User: The target is a DUF2124 domain-containing protein from Candidatus Methanosuratincola.

Target sequence: MLLESKVEVKGLSGLSKSFRAAVESIGKEGDMLFVGSPFTCLPFAEFLSYGIRDFPLKPFFMPSSEASKIREIVKDEGYGYQLGKLKAGTDYRIVTLLGGLAIPKYGVPPKVLKEAIDSLPGKKDKVAVCFQGSLRSPEWTNTFQFKYLIDTDLTVAME

Starting antibody Fv, numbered sequentially along each chain: VH: EVQLVESGGGLVQPGGSLRLSCAASGFSVDDASMHWVRQAPGKGLEWVAGILKVFDDTYYADSVKGRFTISADTSKNTAYLQMNSLRAEDTAVYYCARSISESPRGLFYWGQGTLVTVSS VL: DIQMTQSPSSLSASVGDRVTITCRASQFVFSFLLAWYQQKPGKAPKLLIYGASNLQSGVPSRFSGSGSGTDFTLTISSLQPEDFATYYCQQHGLGTYTFGQGTKVEIK

Reply: All structures and binding effects discussed here are predicted by computation rather than measured.

User: VL Ser31 in CDR-L1 grazes target Leu12. What does Ser31→Ile do?

Reply: It gives a predicted loss. Ile31 packs against Leu12, but the pose shifts and VL Gln56 loses its hydrogen bond to target Tyr79. The extra bulk may disturb the wider fit, and the starting design remains the running best.

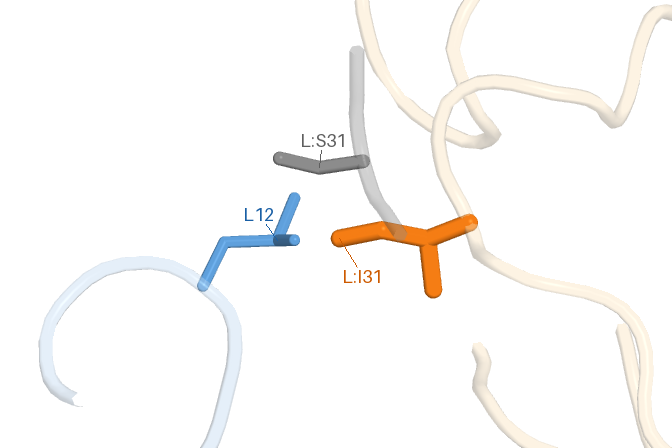
VL Ser31→Ile beside target Leu12, with the old side chain gray, the new one orange and target residues blue. Dashes in these pictures mark polar contacts in a single prediction; some don't hold up in repeat predictions, and the text doesn't count them.

User: What about VH Leu52→Arg + VL Gly95→Thr? Leu52 in CDR-H2 rests on target Pro38, and Gly95 in CDR-L3 brushes Phe39, Thr40 and Tyr106.

Reply: This design is expected to be a much weaker binder. No reliable pose emerges, so the pair alone cannot show which substitution is responsible.

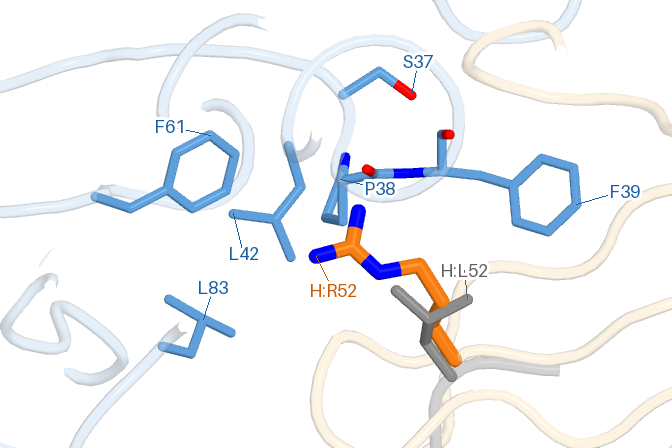
VH Leu52→Arg overlaid on the earlier pose, near target Pro38, Phe39, Leu42 and Phe61.

User: And VH Leu52→Arg alone, at that Pro38 contact?

Reply: Again there is a large predicted loss, with no dependable pose. Arginine is enough to cause it, probably because a long, charged side chain suits this hydrophobic patch poorly. The effect of VL Gly95→Thr remains unknown.

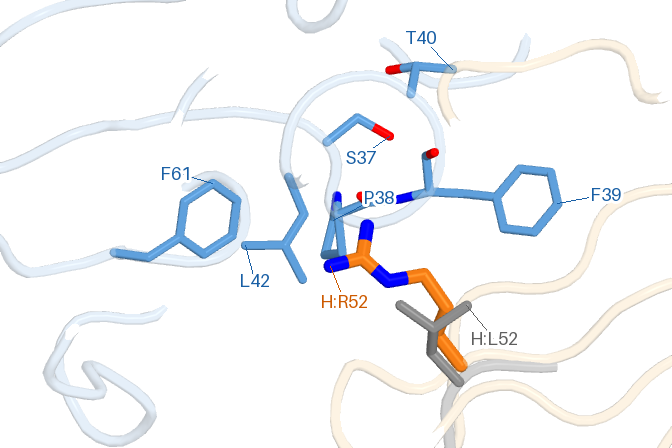
VH Leu52→Arg overlaid on the earlier pose, near target Ser37, Pro38, Phe39 and Thr40.

User: VH Glu102 in CDR-H3 lies against target Leu83. How does Glu102→Leu fare?

Reply: It is expected to enhance affinity and becomes the running best. Leu102 keeps the Leu83 contact, likely offering a nonpolar partner without the cost of partly burying a charge. The gain comes despite VH Phe55 leaving target Phe61 and VH Arg105 losing a hydrogen bond to the Tyr81 backbone.

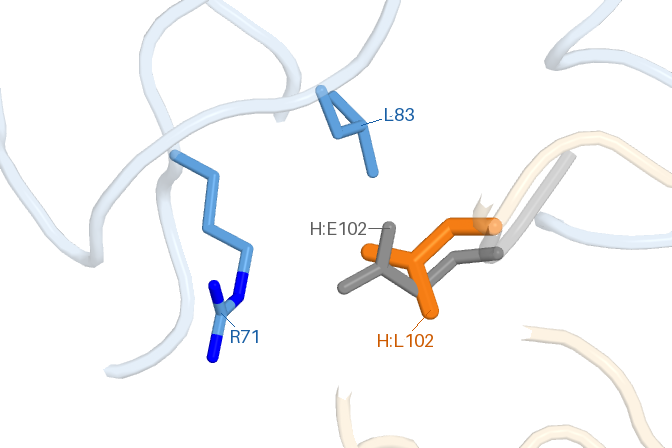
VH Glu102→Leu beside target Arg71 and Leu83.

User: VH Phe55 in CDR-H2 touches target Pro38, Pro63, Arg71 and Leu83. What happens with Phe55→Tyr?

Reply: Predicted binding is about the same, so the running best stands. Tyr55 trades Arg71 for Lys69, hydrogen bonding to its backbone, and keeps the other contacts. The shared aromatic ring probably does most of the work.

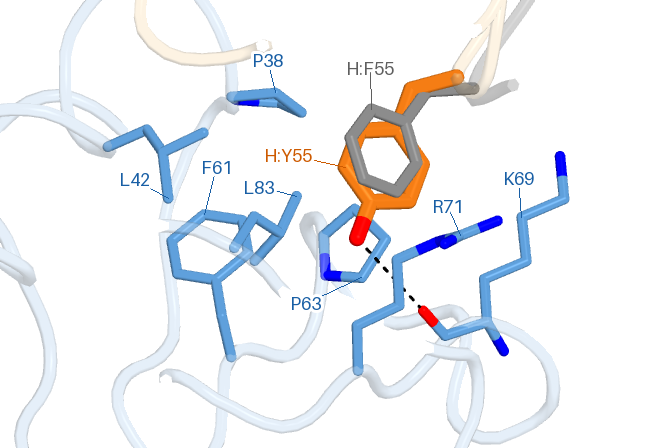
VH Phe55→Tyr among target Pro38, Pro63, Lys69, Arg71 and Leu83.

User: Its neighbor, VH Val54, only skims target Lys69 and Arg71. What about Val54→Glu?

Reply: The substitution is computed to be roughly neutral and is not kept. Glu54 forms a salt bridge with Arg71, and its backbone hydrogen bonds to Lys69. Lost packing by VH Trp47, Phe55 and Asp57 may offset those bonds.

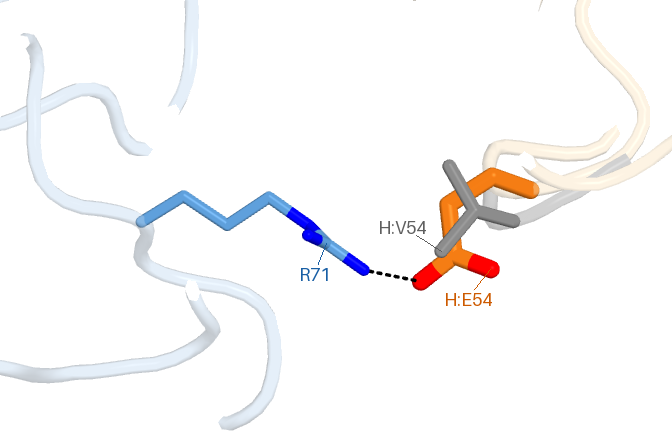
VH Val54→Glu beside target Arg71.

User: Consider VH Pro104→Lys + VL Phe32→Ile. Pro104 sits against target Phe39 and Pro43, and Phe32 against Leu12, Pro43, Phe44 and Phe47.

Reply: That design is less likely to bind, by the model, and is dropped. Lys104 makes a salt bridge with Glu46 and hydrogen bonds to the Tyr79 and Tyr81 backbones, while Ile32 keeps the same partners. Losing proline's rigidity and packing, or phenylalanine's broad ring, could each explain the result.

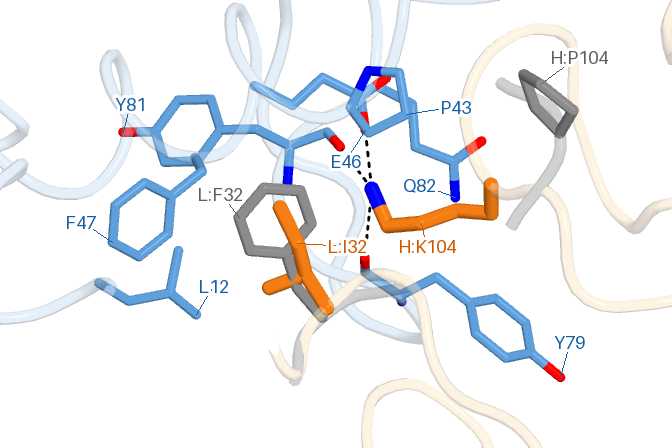
VL Phe32→Ile + VH Pro104→Lys near target Leu12, Pro43, Glu46, Phe47, Tyr79 and Tyr81.

User: Back at VH Phe55, against target Pro38, Pro63, Arg71 and Leu83, what does Phe55→Ser do?

Reply: It is expected to reduce affinity sharply, and no convincing pose is found. Since tyrosine is tolerated, serine probably lacks the broad surface needed to span these residues.

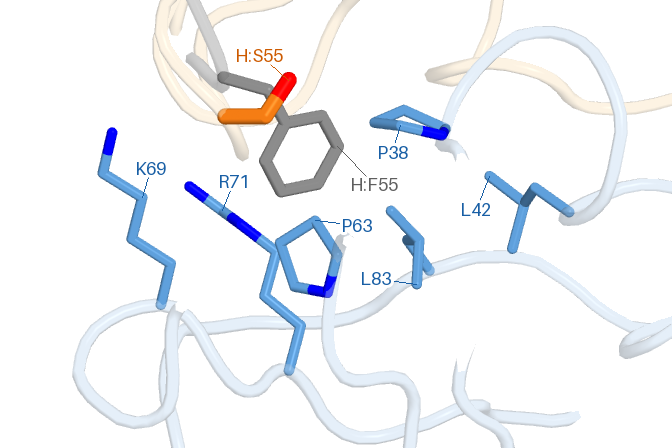
VH Phe55→Ser overlaid on the earlier pose, near target Pro38, Pro63, Arg71 and Leu83.

User: VL Phe30 in CDR-L1 contacts target Leu12, Phe44, Phe131, Thr152 and Leu154. How about Phe30→Asn?

Reply: The substitution is computed to be highly unfavorable, leaving the pose uncertain. A small polar amide presumably cannot replace a ring in this largely hydrophobic pocket.

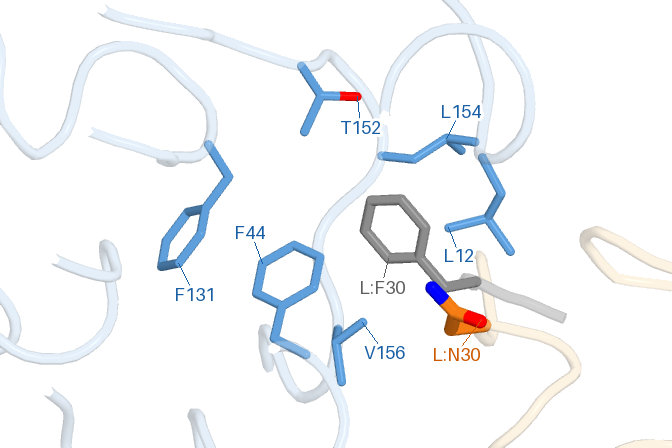
VL Phe30→Asn overlaid on the earlier pose, near target Leu12, Phe44, Phe131, Thr152 and Leu154.

User: VH Ile100 in CDR-H3 leans on target Tyr79. What comes of Ile100→Leu?

Reply: A weaker binder is expected, so isoleucine stays. Leu100 still meets Tyr79, but contacts rearrange elsewhere, and VH Ser103 loses its hydrogen bond to target Glu46. Isoleucine's branching near the backbone may hold the loop in a better shape.

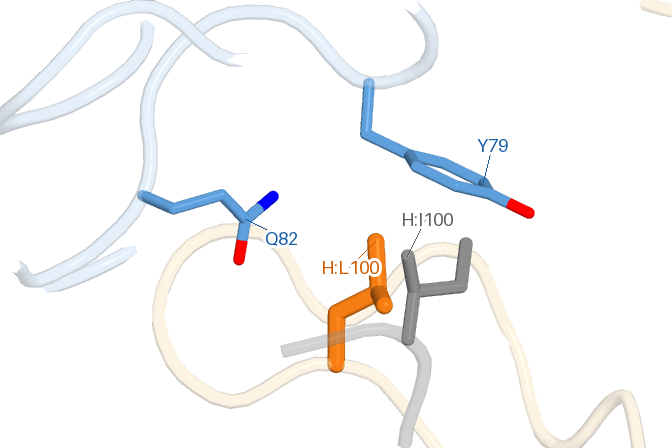
VH Ile100→Leu beside target Tyr79 and Gln82.

User: VH Ala32 in CDR-H1 has no consistent contact with the target. What does Ala32→Ser do?

Reply: It brings a predicted gain and joins Leu102 in the running best. Ser32 makes no consistent contact either, but the pose shifts. VH Val54, Phe55 and Asp57 pick up target Arg71, Phe61 and Phe39, respectively, while VH His35, Trp47 and Leu52 lose packing. The effect seems indirect, and the contacts do not clearly explain it.

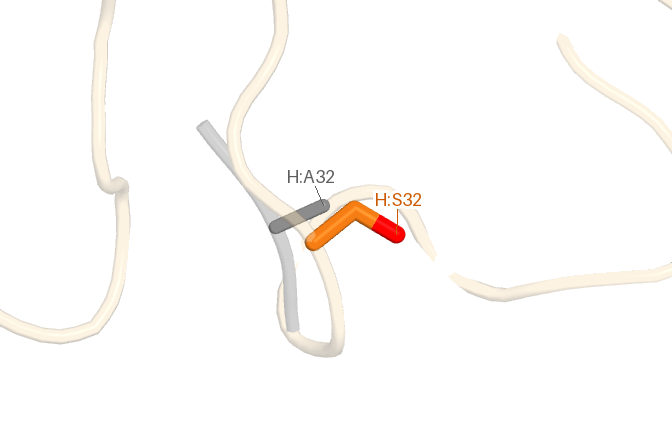
VH Ala32→Ser, with no target residue close enough to be drawn.

User: What about VH Leu52→Ile + VH Tyr59→Arg, both in CDR-H2? Leu52 now only grazes target Pro38, Phe39, Leu42 and Leu83, while Tyr59 packs against Phe39, Lys105 and Tyr106.

Reply: This design is expected to be a stronger binder, and both substitutions enter the running best. Ile52 settles against Pro38 and Phe39. Arg59 hydrogen bonds to Ser37 while retaining Phe39 and Tyr106. VH His35 and Trp47 also regain Phe39, and VH Asp56 forms a salt bridge with target Lys69. A closer fit around Phe39 is a plausible reason, though neither substitution can be credited separately.

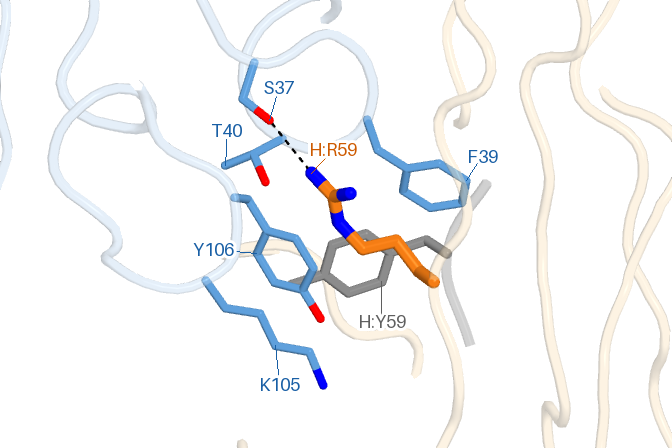
VH Tyr59→Arg among target Ser37, Phe39, Thr40, Lys105 and Tyr106.

User: Given that salt bridge to target Lys69, how does VH Asp56→Gly fare?

Reply: There is essentially no predicted change, and Asp56 stays. Gly56 has no lasting target contact, while VL Tyr50 gains a hydrogen bond to the backbone of target Gly78. The salt bridge may contribute little, or the new bond may compensate.

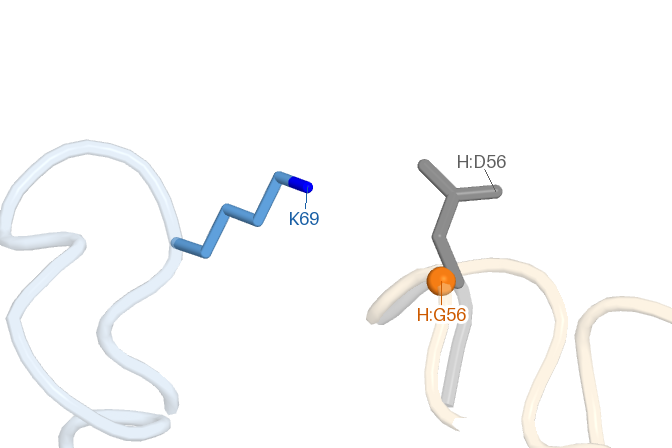
VH Asp56→Gly beside target Lys69.

User: VH Phe55 now touches target Pro38, Pro63, Lys69, Arg71 and Leu83. What about Phe55→Gly?

Reply: Binding is far less likely, by the model. Gly55 makes only a glancing contact with Pro63, and the neighboring Asp56 salt bridge disappears. As with serine, the missing ring is the likely cause.

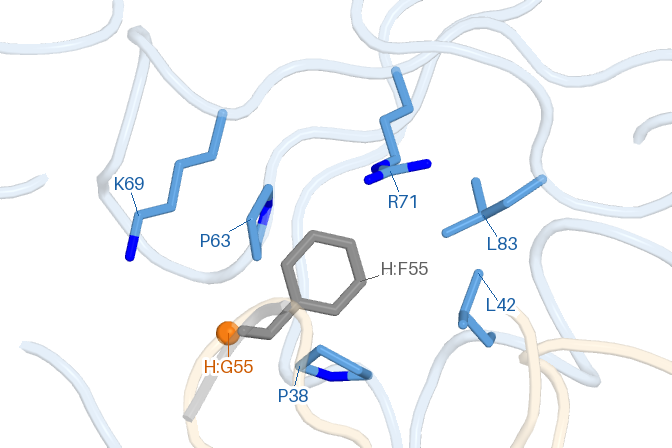
VH Phe55→Gly among target Pro38, Leu42, Pro63, Lys69, Arg71 and Leu83.

User: VH Phe108 in CDR-H3 and VL Tyr50 in the framework both rest on target Tyr79. What happens with VH Phe108→Gln + VL Tyr50→Lys?

Reply: Predicted affinity is about level, and the running best is unchanged. Gln108 loses steady contact, Lys50 just brushes Tyr79, and VL Gln56 loses its hydrogen bond there. These rings appear less important than VH Phe55 or VL Phe30.

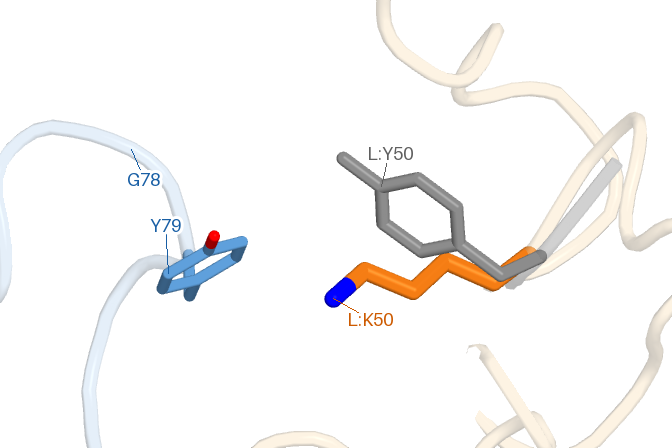
VL Tyr50→Lys beside target Gly78 and Tyr79.

User: Which design is best overall?

Reply: The one carrying VH Ala32→Ser + Leu52→Ile + Tyr59→Arg + Glu102→Leu, with VL unchanged. It is expected to be a much stronger binder than the start, and its interface is modelled with confidence.

Its sequence: VH: EVQLVESGGGLVQPGGSLRLSCAASGFSVDDSSMHWVRQAPGKGLEWVAGIIKVFDDTRYADSVKGRFTISADTSKNTAYLQMNSLRAEDTAVYYCARSISLSPRGLFYWGQGTLVTVSS VL: DIQMTQSPSSLSASVGDRVTITCRASQFVFSFLLAWYQQKPGKAPKLLIYGASNLQSGVPSRFSGSGSGTDFTLTISSLQPEDFATYYCQQHGLGTYTFGQGTKVEIK

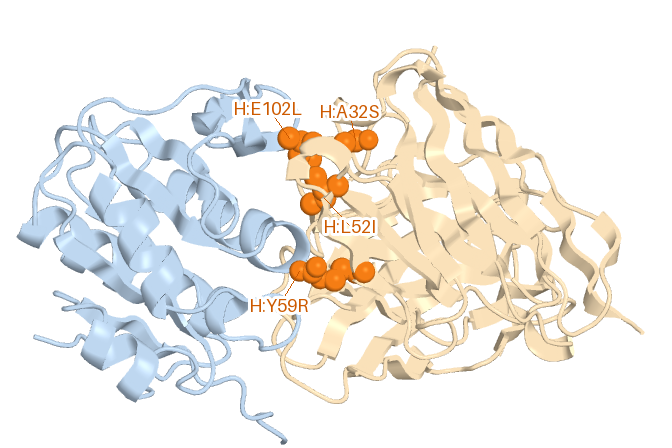
The whole final complex, with the target pale blue, the binder pale orange and the side chains that differ from the start as orange spheres.

User: What does this target want from a binder?

Reply: The predictions favor two aromatic anchors: phenylalanine or tyrosine at VH 55, against target Pro38, Pro63 and Leu83, and phenylalanine at VL 30, in the pocket around Leu12, Phe44 and Phe131. They favor leucine at VH 102 beside target Leu83, isoleucine at VH 100 against Tyr79, and serine at VH 32, which seems to act indirectly. Around target Phe39, they favor VH Ile52 and Arg59 as a pair.

The best design also retains VH Pro104 and VL Phe32, and meets target Glu46 with VH Ser103 and Arg105. The predictions argue against small or nonaromatic polar residues at the anchors, arginine at VH 52 and isoleucine at VL 31. Added salt bridges and hydrogen bonds do not reliably bring a predicted gain, so well-fitted hydrophobic packing appears to come first.